The target is a META domain-containing protein from Sphingomonas. Its binding site spans several strands and their neighboring loops, where hydrophobic side chains sit among polar and charged ones.

Target sequence: MTFLSRLIPLALGATLLSACTTMENPFGGGYPGPPMPGPTGVFFHAVGQEPGWTLDIDPRQMRFSGPYGQGPISQPTPRAINGFAGEIYQTPRLNVNVVHGRCRDGMSGRAYPDKVQVRADNRSFEGCGGPTDVPSAAPPVMSGPLADSHWQVVSVNGRTTPLKGEYRMDFTFDRVSARFGCNSFSGTYALDRDMMSTGPLMSTKMACRDPAASFESQGSAVVTQPARVRFSPGHLTLTNNAGIIELERR

Starting minibinder, 94 residues: MRRRIDEEELLEIAKEALEEGSELIMVDGEGNSMRAKVKAIIYFPSAPNFIRVKIVDLKTGKVYYFSNLQQYTLSYDEDGIPVLRYLTADDEDQ

Computed backbone of the complex, before any changes:
């Protein structure tokens, strides 16, 4: 028995249709349109008042529409981070904090299950929101030479990594994680032919001692800039103006 | 003596707790409390104003995060342990 299916029909009978979604009217005309291509996947919706704003999250992107008709900001939907009080979605231009707990929309007086805070391009917005009747993300099906690969970092700028500590890089179809002996780094990546680029990388911030501090400084300088990727049997090399990382498959 | 704190003060509390290995008490939006230790402070290298703090629940070992996007109040318990409480509807009137 899923409570989500019962909640979503009742919630859609409420104010979201009267406030934002119905005003933009994807269902206009009075007759149902043809079936939409693919599923529409918005699984979380939030609103704010004075100034008005909206946020829609589907499995592929988060879309923020700011006040006064300012153009929308769209960012790839990250994996939700398990927050102490709810969920956190962090990207370069949209940072969303969802806090579980009753939120009353100040103009309508309506209660929502979540308080929502958005930082969009260094402007902060507060409001209310909640899940829709749509399941959260289904992962995209992607392939590529780095997808689902795991690598030991064996040298940075020609210096062999120590036996102690973690020196590794791991790739999914669209995310990279790295450790150069101390802090971990993670974020999105893309591979265009032989050039890898990363989005902004999140990092831990622990105090580091040498040699890990030195390896981390040099290794992170390589992965935060576009890098040429080269393969040989069981080996991977990342090269750019900041340096060279050499890796072996684990 | 509960008071609002800003992002800079939140960061300093987290840094001190991380460096000293000291405890925090975290209180969520529903009033539930947790004793925790800070394990890491997570920055975006290109956007350092967006941080997450990794914490571990001392009773269960579960990992949670909190961010500097949220507003907190600060108080101290009887033993001087910082208490970071998520803002509630009552605090919004201040």
């Amino acid at each position: 028995m899923t409570f989500l299916s019962r909640l979503i029909p009742l919630a859609l009978g409420a104010t979201l249709l009267s406030a934002c979604t119905t005003m933009e009217n994807p269902f206009g005309g009075g007759y149902p349109g043809p079936p939409m291509p693919g599923p529409t996947g918005v699984f979380f919706h939030a609103v704010g008042q004075e100034p008005g704003w909206t946020l829609d999250i589907d499995p592929r992107q988060m879309r923020f529409s700011g006040p006064y008709g300012q153009g929308p900001i769209s960012q790839p939907t990250p994996r939700a981070i398990n927050g102490f009080a709810g969920e956190i979605y962090q990207t370069p231009r949209l940072n969303v904090n969802v806090v579980h707990g009753r939120c009353r929309d100040g103009m309508s007086g309506r209660a929502y299950p979540d308080k929502v805070q958005v930082r969009a391009d260094n402007r902060s917005f507060e409001g209310c929101g909640g899940p829709t009747d749509v399941p959260s993300a289904a992962p995209p099906v992607m392939s590529g030479p780095l997808a689902d690969s795991h690598w030991q970092v064996v040298s940075v700028n020609g210096r062999t990594t120590p036996l102690k500590g973690e020196y590794r890089m791991d790739f999914t179809f669209d995310r990279v994680s790295a450790r150069f002996g101390c802090n971990s780094f993670s974020g999105t990546y893309a591979l265009d032919r032989d050039m890898m680029s990363t989005g902004p990388l999140m990092s831990t911030k622990m105090a580091c001692r040498d040699p890990a501090a030195s390896f981390e400084s040099q290794g992170s300088a390589v992965v935060t800039q576009p890098a040429r990727v080269r393969f040989s049997p069981g080996h991977l090399t990342l090269t750019n103006n900041a340096g060279i990382i050499e890796l072996e498959r684990r | 003596m509960r008071r609002r704190i800003d992002e800079e003060e939140l960061l300093e509390i987290a840094k001190e707790a991380l460096e000293e290995g000291s405890e925090l008490i975290m209180v969520d939006g529903e009033g539930n409390s947790m004793r925790a230790k800070v394990k890491a402070i997570i920055y975006f290298p290109s956007a350092p104003n967006f941080i997450r703090v990794k914490i571990v629940d001392l009773k269960t070992g579960k990992v949670y995060y909190f961010s500097n996007l949220q507003q907190y109040t600060l108080s101290y318990d009887e033993d001087g342990i910082p208490v970071l409480r998520y803002l509630t509807a009552d605090d919004e009137d201040q």

Every structure and outcome described here is computed, and none has been measured. Mutations always refer to the binder, and each trial is compared with the working design, the best variant up to that point.

What does A47S do at a loop alanine that has no steady contact with the target?

Result: It is predicted to be harmless but no help, and is not kept. The binder shifts, and its new serine only grazes target Pro92.

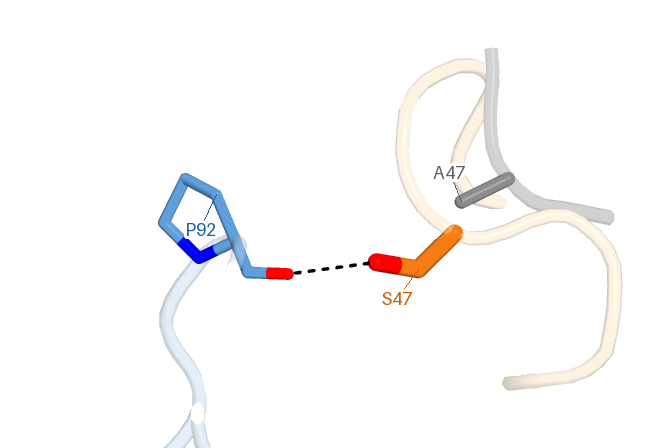
A47S near target Pro92, with the old binder laid onto the new pose, the old side chain in gray, the new one in orange and target residues in blue. In every panel, a dashed line is a polar contact in that particular model; only those that persist from model to model count as bonds in the text.

How does A40L fare, enlarging a strand alanine that makes no consistent target contact?

Result: It scores below the working design and is dropped. The binder can no longer be placed reliably on the target, perhaps because leucine crowds the binder's own fold.

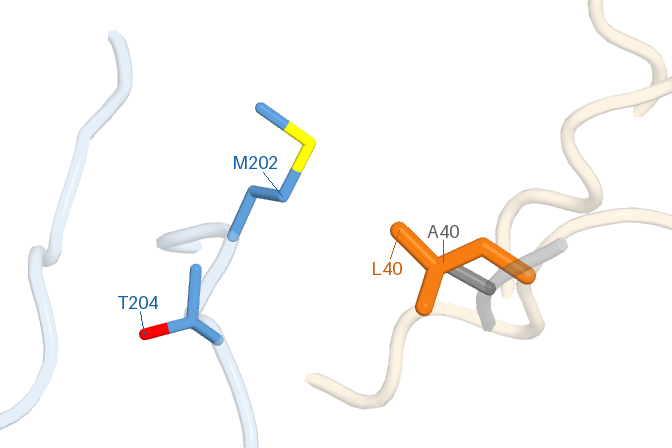
A40L, shown with target Met202 and Thr204.

Binder Glu7, in the first helix, forms a salt bridge with target Arg119. What happens with E7Q?

Result: The mutation is predicted to diminish binding, so Glu7 stays. The variant's placement is uncertain. Glutamine is similar in size but neutral, which suggests that the charge matters.

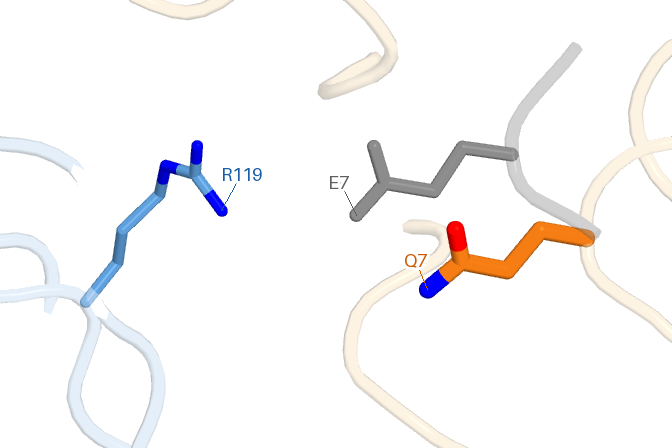
E7Q beside target Arg119.

What about I41V+Y43I, which trims a strand isoleucine and replaces a loop tyrosine, neither in regular contact with the target?

Result: The pair makes a poorer predicted binder and is set aside. No dependable arrangement of the complex emerges, and the contacts do not explain why.

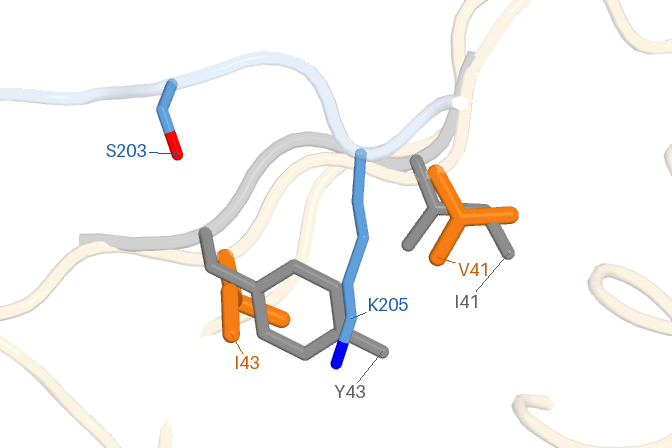
I41V+Y43I laid onto the earlier design's pose, with target Ser203 and Lys205.

Binder Arg52, on a strand, rests against target Ile81 and Gln90 and hydrogen-bonds to the latter. What does reversing its charge with R52E do?

Result: This is a predicted loss, and arginine stays. The binder has no clear placement. Glutamate may be a poor fit because its shorter chain holds a charge close to hydrophobic Ile81.

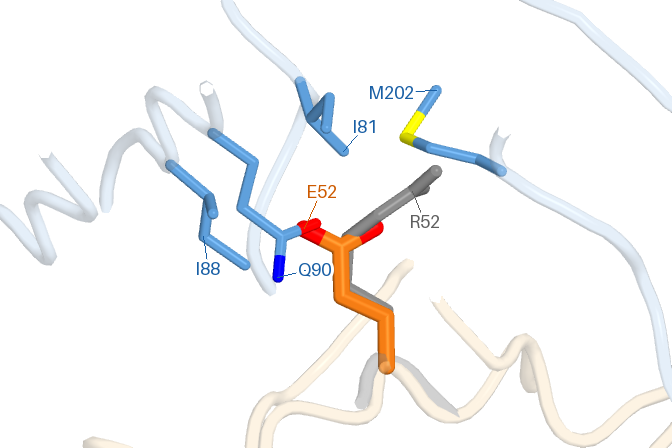
R52E laid onto the earlier design's pose, with target Ile81, Ile88 and Gln90.

Does P45A matter, at a loop proline with no lasting target contact?

Result: It scores about level with the working design and is not adopted. The pose moves, but alanine also stays out of steady contact.

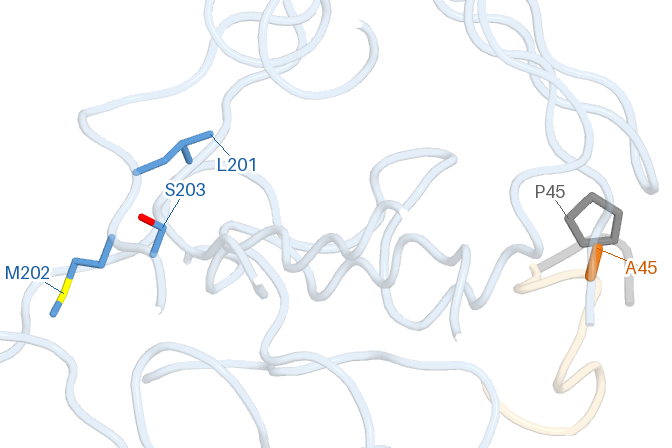
P45A, shown with target Leu201, Met202 and Ser203.

How does A40T do, putting a small polar side chain at the strand position where alanine has no stable target partner?

Result: It is predicted to be harmful, so alanine remains. The docking becomes uncertain. Threonine and leucine are both larger than alanine, so this position may simply have little room.

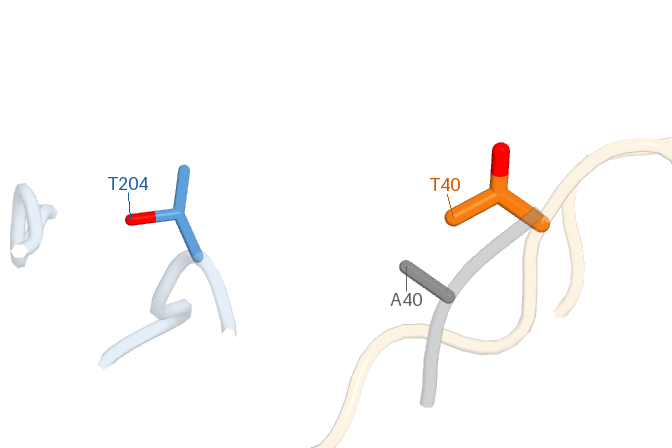
A40T, shown with target Thr204.

Binder Tyr86, on a strand, lies against target Ala85 and Val99. What follows when Y86A removes its ring?

Result: A large predicted gain makes this the working design. Alanine only brushes those two residues, but the binder repositions. Its Glu30 now meets target His100, and its Asn49 makes a backbone hydrogen bond with target Arg119. The bulky tyrosine may have obstructed a better overall fit.

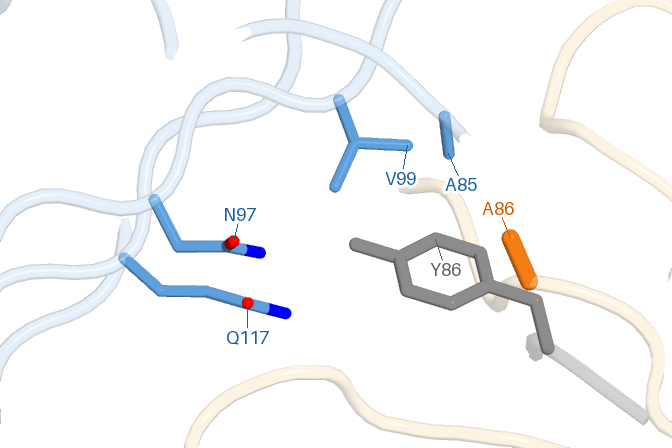
Y86A among target Ala85, Asn97, Val99 and Gln117.

Binder Tyr72, also on a strand, just reaches target Phe84. What is the effect of Y72L?

Result: It is predicted to boost binding greatly and is carried forward. Leucine's own contact with Phe84 is still light, but the pose changes. Binder Asn68 hydrogen-bonds to target Asn95, while binder Gln70 and Gln71 settle against target Phe84 and Gln117, respectively. Some contacts disappear, including binder Glu30 with target His100. The smaller side chain probably lets the adjacent loop sit better.

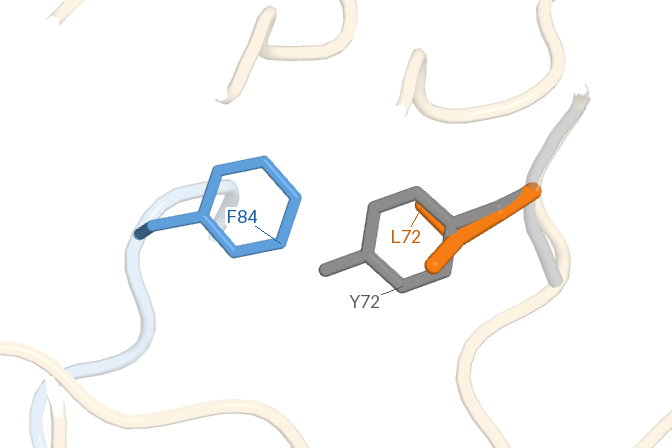
Y72L near target Phe84, with the old binder laid onto the new pose.

What comes of L87I, which moves the branch point of a loop leucine that skims target Val99 and Lys115?

Result: Predicted binding is essentially unchanged, and leucine stays. Isoleucine skims only Lys115, and binder Ser67 loses contact with target Asn97, apparently at little cost.

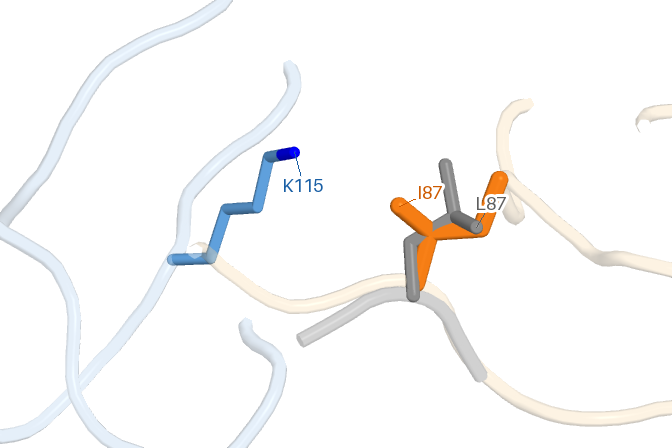
L87I beside target Lys115.

In the working design, the binder's loop residue Ala47 grazes target Pro92, while its strand residue Arg52 touches target Ile81 and hydrogen-bonds to Gln90. How does A47S+R52L compare?

Result: The pair is a better predicted binder and becomes the working design. In a shifted pose, binder Leu52 nestles against target Ile81 and Ile88. Binder Ser47 hydrogen-bonds to target Gln90 and the backbone of Thr91 and Pro92. Plausibly, leucine suits the hydrophobic patch while serine takes over the polar role. A47S alone was neutral in an earlier background and R52L has not been tried alone, so neither gets sole credit.

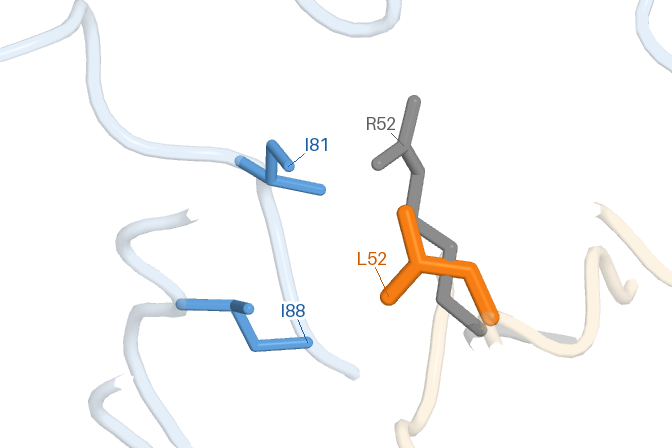
R52L with target Ile81 and Ile88, the old binder laid onto the new pose.

Binder Leu52 now covers those isoleucines, and binder Gln71, in a loop, contacts target Gln117 and hydrogen-bonds to Glu126. What does L52W+Q71L do?

Result: It scores far below the working design and is discarded. Tryptophan keeps both isoleucine contacts and hydrogen-bonds to target Gln90, but the binder moves and its Ser47 loses the bonds to target Gln90 and Thr91. Binder Leu71 touches target Lys115, Gln117 and Glu126 without the former hydrogen bond. Added bulk, lost polar pairing or both could be responsible.

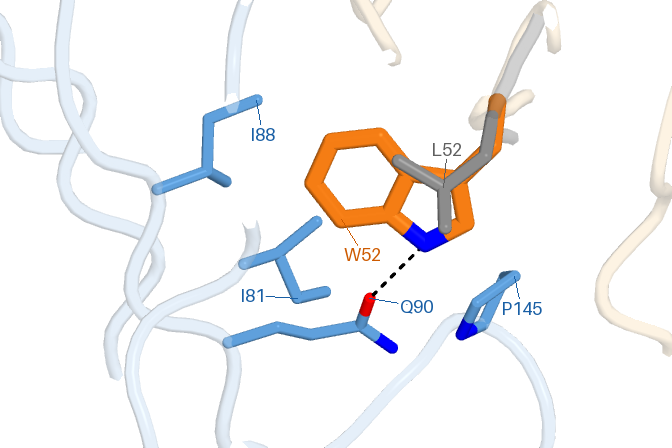
L52W with target Ile81, Ile88 and Gln90, the old binder laid onto the new pose.

Binder Tyr64, on a strand, lies along target Asn82, Gly83 and Phe84. What if L52D+Y64E makes both it and the leucine facing target Ile81 and Ile88 acidic?

Result: The predicted loss is large, and neither mutation is kept. The complex has no trustworthy arrangement. Placing charges against these largely nonpolar surfaces is probably costly, though the two effects cannot be separated.

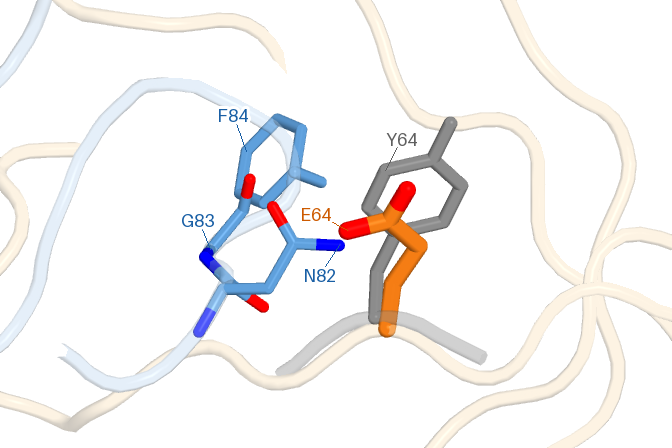
Y64E laid onto the earlier design's pose, with target Asn82, Gly83 and Phe84.

Binder Lys54, on a strand, forms a salt bridge with target Glu24, and binder Leu69, in a loop, leans on target Asn95, Asn97 and Arg119. How does K54R+L69A fare?

Result: The pair is predicted to be harmful and is left behind. Arginine keeps the charge but finds no steady partner, and alanine makes only glancing contacts. Binder Gln70 also lets go of target Phe84 and Asn97. New hydrogen bonds form nearby, but they seemingly do not compensate.

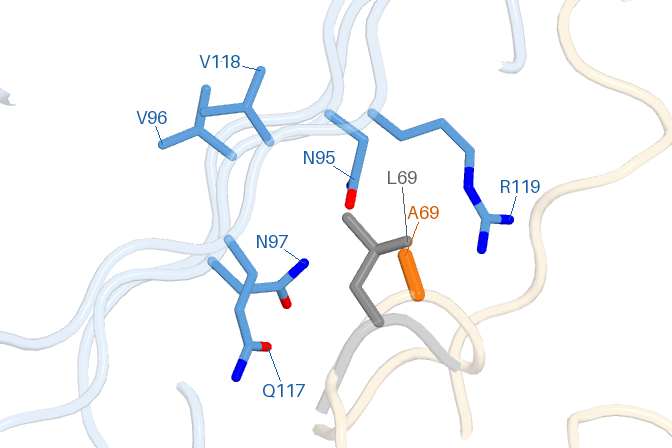
L69A facing target Asn95, Asn97, Gln117 and Arg119.

The best design overall carries A47S+R52L+Y72L+Y86A. It scores far above the start, and its interface is predicted with confidence.

Final sequence: MRRRIDEEELLEIAKEALEEGSELIMVDGEGNSMRAKVKAIIYFPSSPNFILVKIVDLKTGKVYYFSNLQQLTLSYDEDGIPVLRALTADDEDQ

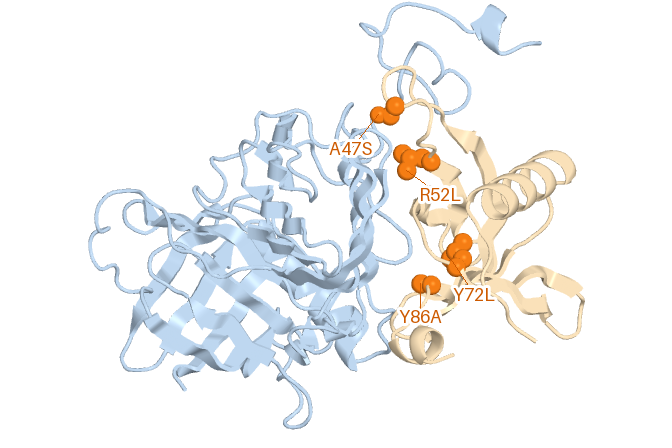
The whole final complex, with the target in pale blue, the binder in pale orange and side chains that differ from the start as orange spheres.

The predictions favor a binder that covers the target's exposed hydrophobic residues. Binder Met26, Tyr64 and Phe66 gather around target Phe84, while binder Tyr65 pairs its backbone with target Asn82 and Phe84. A medium-sized hydrophobic side chain at binder position 52 suits target Ile81 and Ile88, in combination with a small hydrogen-bonding one at 47. In the loop facing the target's strands, the preferred set is leucine at 69 with polar glutamines at 70 and 71. Complementary charges complete the interface: binder Glu7, Lys54, Asp90 and Glu92 meet target Arg119, Glu24, Arg102 and Lys115, respectively.

Modest size is also favored, with alanine at binder position 86 and leucine at 72 predicted to do much better than tyrosine. The predictions argue against enlarging binder Ala40, neutralizing Glu7 or putting an acid at 52. More tentatively, since these were tested only in pairs, they also disfavor tryptophan at 52 with leucine at 71, an acid at 64, K54R+L69A and I41V+Y43I.